Substitutions in an antibody Fv directed at a Hymenobacter HEPN domain protein

The target was a HEPN domain-containing protein from Hymenobacter, and the sequence used may represent a single domain. The site addressed by the antibody Fv was a largely helical surface with a mixture of charged, polar and nonpolar side chains. All structures and binding effects were model predictions, and experiments might show something different.

Target sequence: MLKADHIRYWKETAESDWLAAHDLFRANRHLQCLFFAHLTIEKLSKAHWVQDNVDDHPPRTHNIIRLWTATQLVASADHENTAADLNRFQLEGRYPDYQQVVSQQATEQYTRSLLQEAESLRLWLLSKLP

Starting Fv: VH: QVQLQESGPGLVKPSETLSLTCTVSGFSIGDDYWHWVRQAPGKGLEWLGVIYAEERTKYNTPFTSRLTISVDTSKNQFSLKLSSVTAADTAVYYCARTDDLGDVHWGQGTLVTVSS VL: EIVLTQSPDFQSVTPKEKVTITCRASQSVIMKLHWYQQKPDQSPKLLIKHASELESGIPSRFSGSGSGTDFTLTINSLEAEDAATYYCQQGLYSNATFGQGTKLEIK

This is the structural model for those sequences.
């Protein structure tokens, strides 16, 4: 598999997740919407990791900020704060009480706001990929 | 049960470097956000800067030329150095942590006086 | 550079009254506005994050609202222990700024 194939894989699966996030928002599934919004940005960040590194297999981390440390990305403070907020919605392997806490935080208003921020971050990340 | 404790000299002479350390117990320094904040006597809170993601830093604009924040993961500590201090730098200095839920945990604060 | 302006600077209040404190941002922070309580000789304590999310262990008489540039902290039925200085803040993770503070005293 060529490096470009890996980058395309991450971009395409990120797009699929982004569409899922919007479907979930329309269905009032706010926690799940933000889970997929995080996953979208994580996958685009992994595409950048592949672009900027010799290895084609990014780290297994789900932390967007940690992924960026090994890339050429220079994010704004707003984008870094957005990424930090999205990291809160990485739910895989989290304790049930953690998920309950973040579910209460994912109100419609909060979710709409963070989804708009994620769109800005998503477009920025896409603008720097082939 | 995370505890943060500021330590360092309580008195610093003008033009010298103010140096403080925050010791973290009950939790390992890792991916969280580690802040320094200060409060001059009778005044409000002033954010100084943060260290995160191993060694990345952001500093409040007025302090970019004088402030250095660093971390020592082997000692579970992070530190502040503020150069060329004046009486205006007299304040209570707090270290703080923003965790993965967005909750903020504060040290108890340490008063540093800048005086001859 | 985001400037946060609180109102009022000081308020003397009677127990059981409703208290409202406002915070205005010089530019939109969307919902990234947070509220702290600080009692004399104590560290600040986070009350509310993301405009309206009440922190664990904070009494339900505290609430927050607003978005964009205009935000409100409300204390329904003030208690004597609520005498403190209150700060709004933006930026939990980096580039944080604080409002100038609002001091509440009990009559």
């Amino acid at each position: 598999m060529l490096k470009a194939d890996h980058i395309r894989y991450w971009k395409e699966t990120a797009e699929s997740d982004w569409l899922a996030a919007h479907d979930l928002f329309r269905a009032n599934r706010h926690l799940q919407c933000l889970f997929f919004a995080h996953l979208t940005i994580e996958k685009l960040s992994k595409a950048h990791w592949v672009q900027d590194n010799v290895d084609d297999h990014p780290p297994r981390t789900h932390n967007i900020i940690r992924l960026w440390t090994a890339t050429q990305l220079v994010a704004s403070a707003d984008h870094e704060n957005t990424a930090a907020d999205l990291n809160r919605f990485q739910l895989e392997g989290r304790y049930p009480d953690y998920q309950q806490v973040v579910s209460q935080q994912a109100t419609e208003q909060y979710t709409r706001s963070l989804l708009q921020e994620a769109e800005s971050l998503r477009l920025w990340l896409l603008s720097k990929l082939p | 049960q995370v505890q943060l404790q500021e330590s360092g000299p309580g008195l610093v002479k003008p033009s010298e470097t103010l140096s403080l350390t925050c010791t973290v117990s009950g939790f390992s320094i890792g991916d969280d956000y580690w802040h320094w904040v200060r409060q001059a006597p009778g005044k409000g809170l002033e954010w100084l800067g943060v260290i995160y993601a191993e060694e990345r830093t952001k500093y409040n604009t007025p302090f970019t030329s004088r402030l250095t924040i660093s971390v020592d993961t082997s000692k579970n500590q992070f530190s502040l150095k503020l150069s060329s201090v004046t009486a205006a730098d007299t304040a209570v200095y707090y270290c703080a942590r923003t965790d993965d839920l967005g909750d903020v945990h504060w040290g108890q604060g340490t008063l540093v006086t800048v005086s001859s | 550079e985001i400037v946060l302006t609180q109102s009022p600077d000081f308020q003397s209040v009677t127990p059981k009254e409703k208290v409202t404190i406002t915070c205005r941002a010089s530019q939109s922070v969307i919902m990234k506005l947070h509220w702290y309580q600080q009692k004399p000789d104590q560290s600040p304590k986070l009350l509310i994050k993301h405009a309206s999310e009440l922190e664990s262990g904070i009494p339900s008489r505290f609430s927050g609202s607003g978005s964009g540039t205009d935000f409100t902290l409300t204390i329904n039925s003030l208690e004597a222990e609520d005498a403190a200085t209150y700060y709004c803040q933006q930026g939990l993770y980096s580039n944080a700024t604080f409002g100038q503070g609002t001091k509440l005293e009990i009559k």

Residues were numbered sequentially along each chain rather than by an antibody convention. Each mutant was compared with the parent sequence, meaning the best design at that point.

(1) Light-chain H50F changed a CDR-L2 histidine that hydrogen-bonded to target D85 and R88 and rested against target Y110. Predicted binding was greatly reduced, and the parent sequence was kept. The mutant could not be placed reliably on the target, so its contacts were unknown. Phenylalanine preserves a flat ring but lacks the histidine nitrogens, which suggested that these charged target residues needed a polar partner.

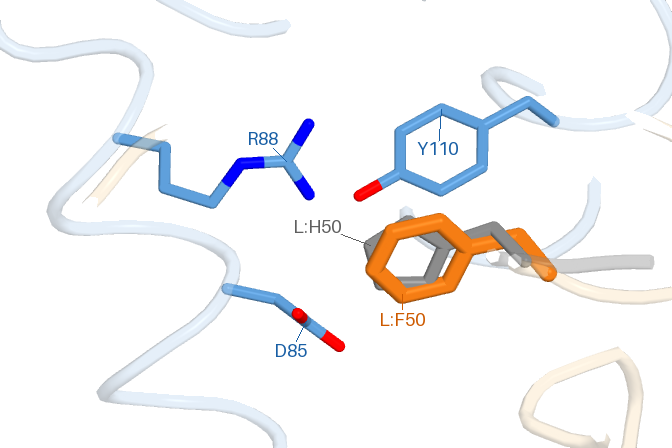
Light-chain H50F is shown with target D85, R88 and Y110, with the old side chain gray, the new one orange and target residues blue. Only one of the repeated predictions is pictured each time, with dashes for its possible hydrogen bonds; the discussion ignores those that don't recur across predictions.

(2) Light-chain S94G removed the side chain of a CDR-L3 residue whose backbone hydrogen-bonded to target N81. The change was predicted to destabilize the complex strongly and was dropped. No dependable bound structure emerged. Glycine can form the same backbone bond, so the loss may have come from a more flexible loop or from space left unfilled against the target.

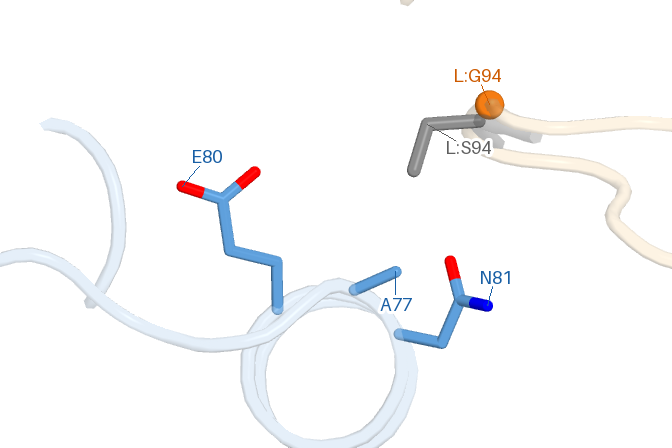
Light-chain S94G is shown beside target A77, E80 and N81.

(3) Heavy-chain D31Q was combined with light-chain Y93L. The CDR-H1 aspartate had formed a salt bridge with target R66, while the CDR-L3 tyrosine lay against target N81 and A84 and hydrogen-bonded to target D85. Predicted binding fell sharply, and neither change was retained. The mutant's binding geometry was uncertain. Glutamine lacks the charge for the salt bridge and leucine lacks both ring and hydroxyl, so either could have been responsible.

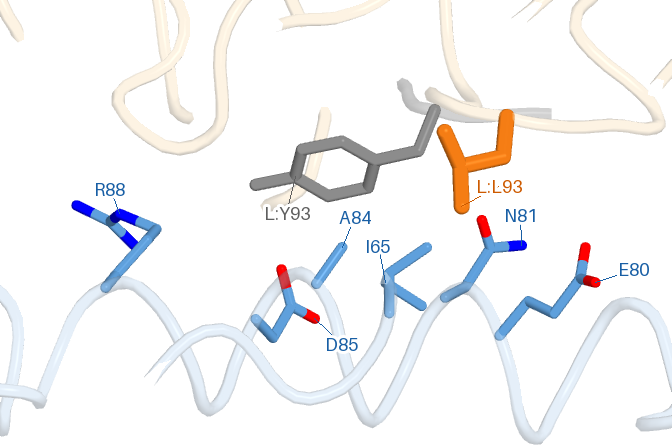
Light-chain Y93L is shown among target residues including N81, A84 and D85.

(4) Heavy-chain Y52V replaced a CDR-H2 tyrosine that contacted target I65 and E80 and hydrogen-bonded to the latter. Predicted binding was reduced, leaving the parent sequence in place. New contacts could not be assigned, but valine was probably too short to cover the same surface, and its side chain offered no hydrogen bond to the glutamate.

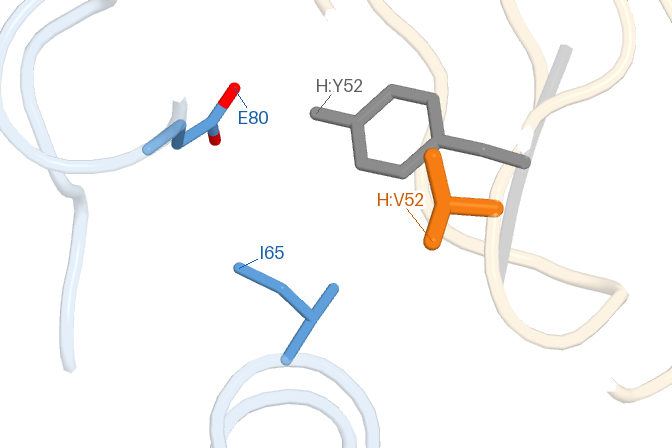
Heavy-chain Y52V is shown with target I65 and E80.

(5) Heavy-chain L101G altered CDR-H3, where the leucine side chain leaned on target Y98 and its backbone hydrogen-bonded to target R88. A large destabilization of the complex was predicted, and the change was discarded. Although the mutant's orientation was unresolved, glycine would be expected to give up the nonpolar contact with the aromatic ring and might also loosen the loop.

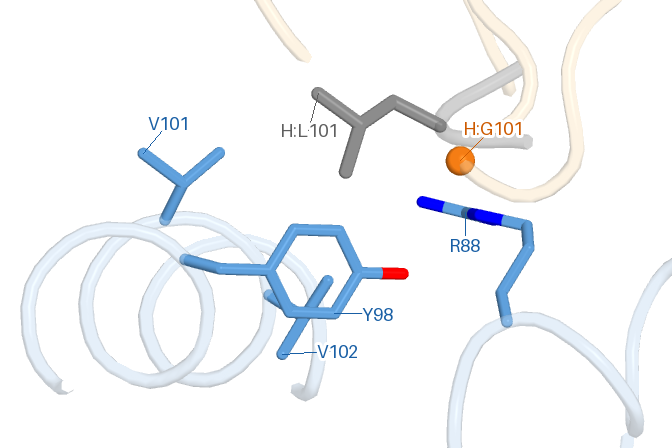
Heavy-chain L101G is shown with target R88, Y98, V101 and V102.

(6) Heavy-chain D31G and Y52L together replaced the aspartate paired with target R66 and the tyrosine contacting target I65 and E80. The pair was predicted to destabilize the complex and was not kept. No trustworthy contacts were available for the mutant. Loss of the salt bridge and loss of the tyrosine's ring and hydrogen bond were both plausible causes, and their effects could not be separated.

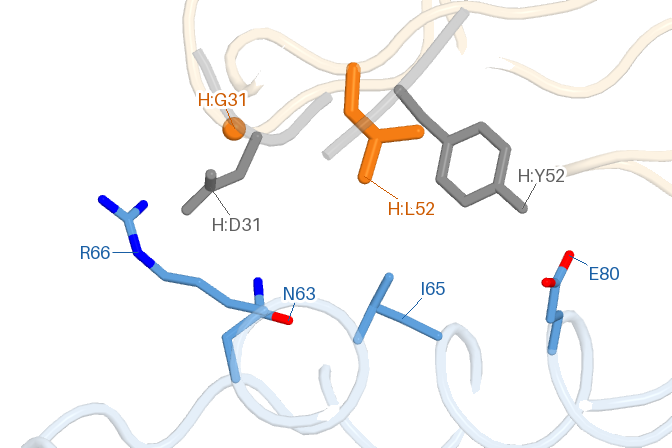
Heavy-chain Y52L and D31G are shown with target N63, I65, R66 and E80.

(7) Heavy-chain Y52K put a flexible, positively charged side chain where the tyrosine had met target I65 and E80. Predicted binding was much reduced, and the tyrosine stayed. Lysine could in principle pair with the glutamate, but there was no reliable structure to support such a pairing. Taken with the valine and leucine mutants, the result suggested that neither charge nor aliphatic bulk could substitute for a ring bearing a hydroxyl.

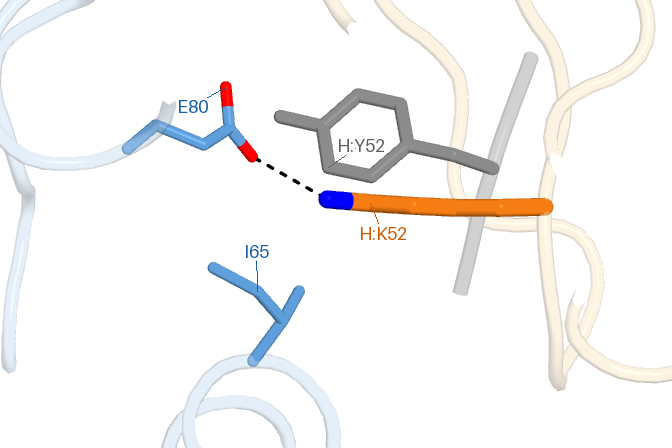
Heavy-chain Y52K is shown next to target I65 and E80.

(8) Light-chain M31F and H50L changed a CDR-L1 methionine lying against target Q109 and S113 and the histidine bonded to target D85 and R88. This mutant was predicted to destabilize the complex severely and was set aside. Its interface could not be defined. Leucine, like phenylalanine earlier, removed the histidine's hydrogen-bonding groups, although the rigid ring at light-chain position 31 may also have contributed.

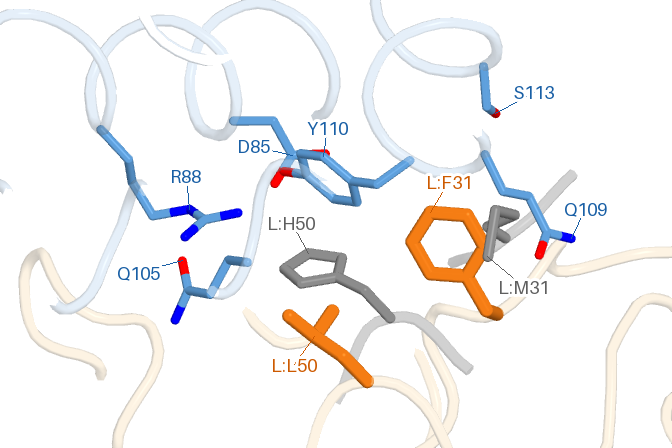
Light-chain M31F and H50L are shown with target residues including D85, R88, Q109 and S113.

(9) Heavy-chain G102D was paired with light-chain S94N. The CDR-H3 glycine had only grazed target R88, and the serine had bonded through its backbone to target N81. Predicted binding was reduced, so the parent sequence remained. The bound arrangement was too uncertain to show whether the new aspartate reached the arginine. Either larger polar side chain may have been difficult to accommodate.

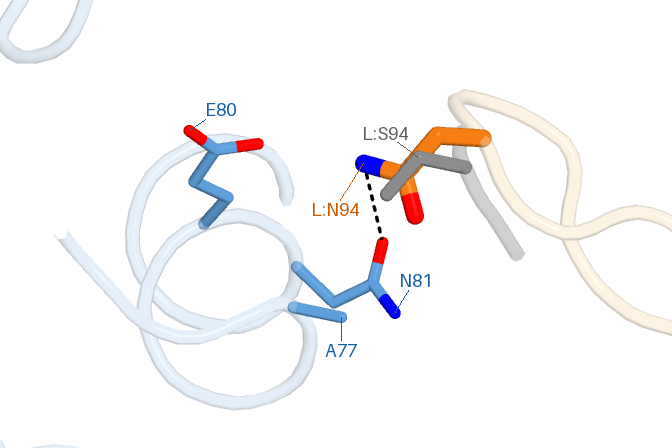
Light-chain S94N is shown with target A77, E80 and N81.

(10) Heavy-chain R56L and light-chain Y93N replaced a CDR-H2 arginine that formed a salt bridge with target E80 and the tyrosine contacting target N81, A84 and D85. The predicted reduction in binding was large, and both changes were dropped. With no credible placement of the mutant, the cause could only be inferred: leucine removed a complementary charge, and asparagine lacked the tyrosine's reach and broad surface.

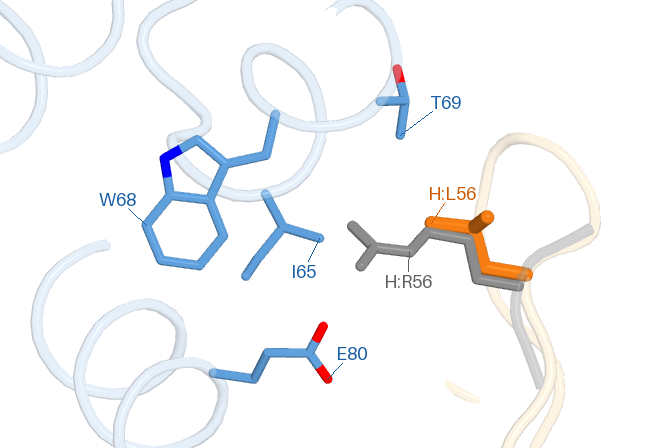
Heavy-chain R56L, overlaid on the parent sequence's bound structure, is shown with target I65, W68, T69 and E80.

(11) Light-chain Y93F removed only the hydroxyl from the tyrosine that covered target N81 and A84 and hydrogen-bonded to target D85. The change was predicted to destabilize the complex greatly and was not adopted. The new contacts were again indeterminate. Because the ring was preserved, this mutant pointed to the hydroxyl, and probably its bond to the aspartate, as important.

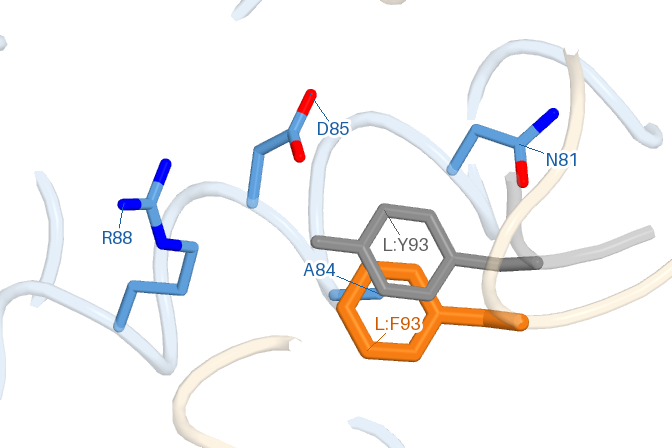
Light-chain Y93F is shown with target N81, A84, D85 and R88.

(12) Heavy-chain K58R exchanged a CDR-H2 lysine that made only marginal contact with target A75 and E80. Predicted binding was improved, and this mutant became the parent sequence. The arginine hydrogen-bonded to the backbone of target A75, in a loop, lay against target A77 and formed a salt bridge with target E80. Since the charge was unchanged, the gain probably came from arginine's longer reach and its broad guanidinium group, which can engage several acceptors at once.

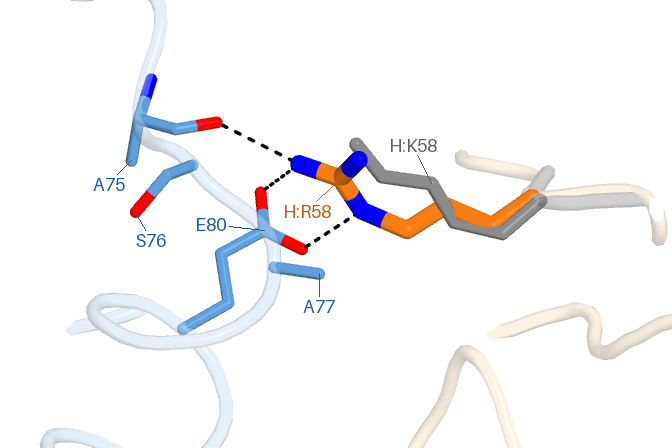
Heavy-chain K58R is shown with target A75, S76, A77 and E80.

(13) Light-chain S94V introduced a small branched side chain at the serine whose backbone bonded to target N81. It was predicted to stabilize the complex strongly and was carried forward with heavy-chain K58R. Valine kept the backbone bond and added packing against target A77 and E80, while light-chain H50 gained packing against target D85. The valine probably filled a small space against the helix, and its branching may have steadied the loop.

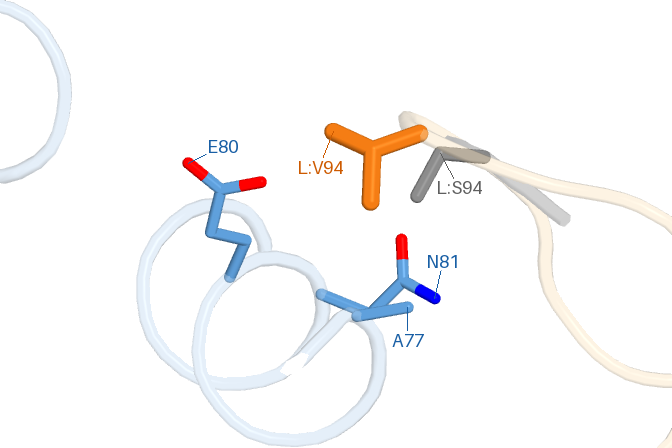
Light-chain S94V is shown against target A77, E80 and N81.

(14) Light-chain V94I added one carbon to the valine that touched target A77 and E80 and bonded through its backbone to target N81. Relative to the new parent sequence, predicted binding was greatly reduced, and valine was retained. Isoleucine made the same contacts, so these did not explain the result. A tight limit on side-chain size was one possibility.

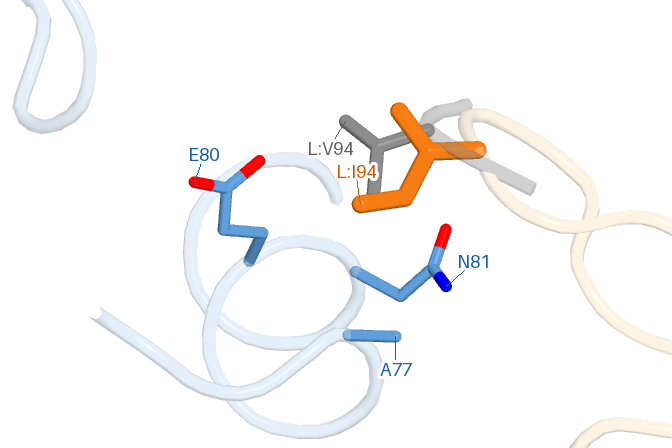
Light-chain V94I is shown with target A77, E80 and N81.

(15) Light-chain I30G and S52T changed a CDR-L1 isoleucine resting on target S113 and a CDR-L2 serine with no consistent target contact. Together they improved predicted binding, and both were kept. The glycine only brushed target S113 and E117, and the threonine made similarly faint contact with target Q109. These contacts did not account for the gain, and neither change could be credited alone.

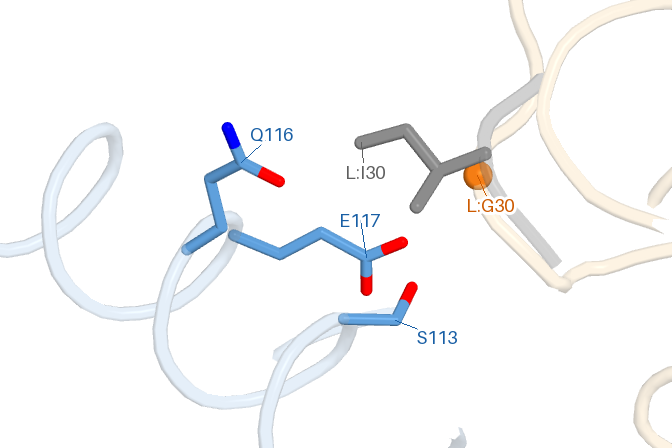
Light-chain I30G is shown with target S113, Q116 and E117.

The best design overall carried heavy-chain K58R and light-chain I30G, S52T and S94V. Its predicted binding was greatly improved over the starting Fv, and its interface was modelled with confidence.

Final Fv: VH: QVQLQESGPGLVKPSETLSLTCTVSGFSIGDDYWHWVRQAPGKGLEWLGVIYAEERTRYNTPFTSRLTISVDTSKNQFSLKLSSVTAADTAVYYCARTDDLGDVHWGQGTLVTVSS VL: EIVLTQSPDFQSVTPKEKVTITCRASQSVGMKLHWYQQKPDQSPKLLIKHATELESGIPSRFSGSGSGTDFTLTINSLEAEDAATYYCQQGLYVNATFGQGTKLEIK

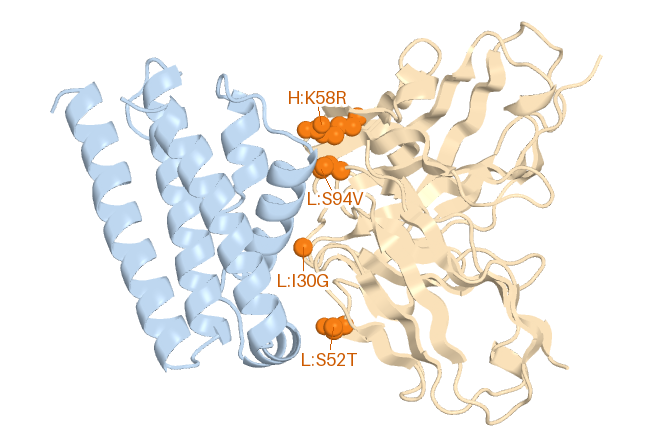
The final complex is shown with the target pale blue, the Fv pale orange and the side chains that differ from the start as orange spheres.

The predictions favored a binder that combined hydrogen bonding with close packing along target A77 to R88. Three ring-bearing residues appeared central: heavy-chain Y52 at target I65 and E80, light-chain Y93 at target N81, A84 and D85, and light-chain H50 at target D85, R88 and Y110. Arginine was preferred to lysine at heavy-chain position 58, compact valine was the best residue tried at light-chain position 94, and leucine was preferred to glycine at heavy-chain position 101, against target Y98. Complementary charges surrounded these in the final model, with heavy-chain D31 at target R66, light-chain K32 at target D78 and E117, and light-chain E53 at target R88, though none was tested alone. A bulky side chain at light-chain position 30 appeared dispensable, at least alongside light-chain S52T. The predictions argued against replacing the three polar rings, even with phenylalanine at the light-chain positions, against glycine at heavy-chain position 101 or light-chain position 94, and against enlarging the latter from valine to isoleucine.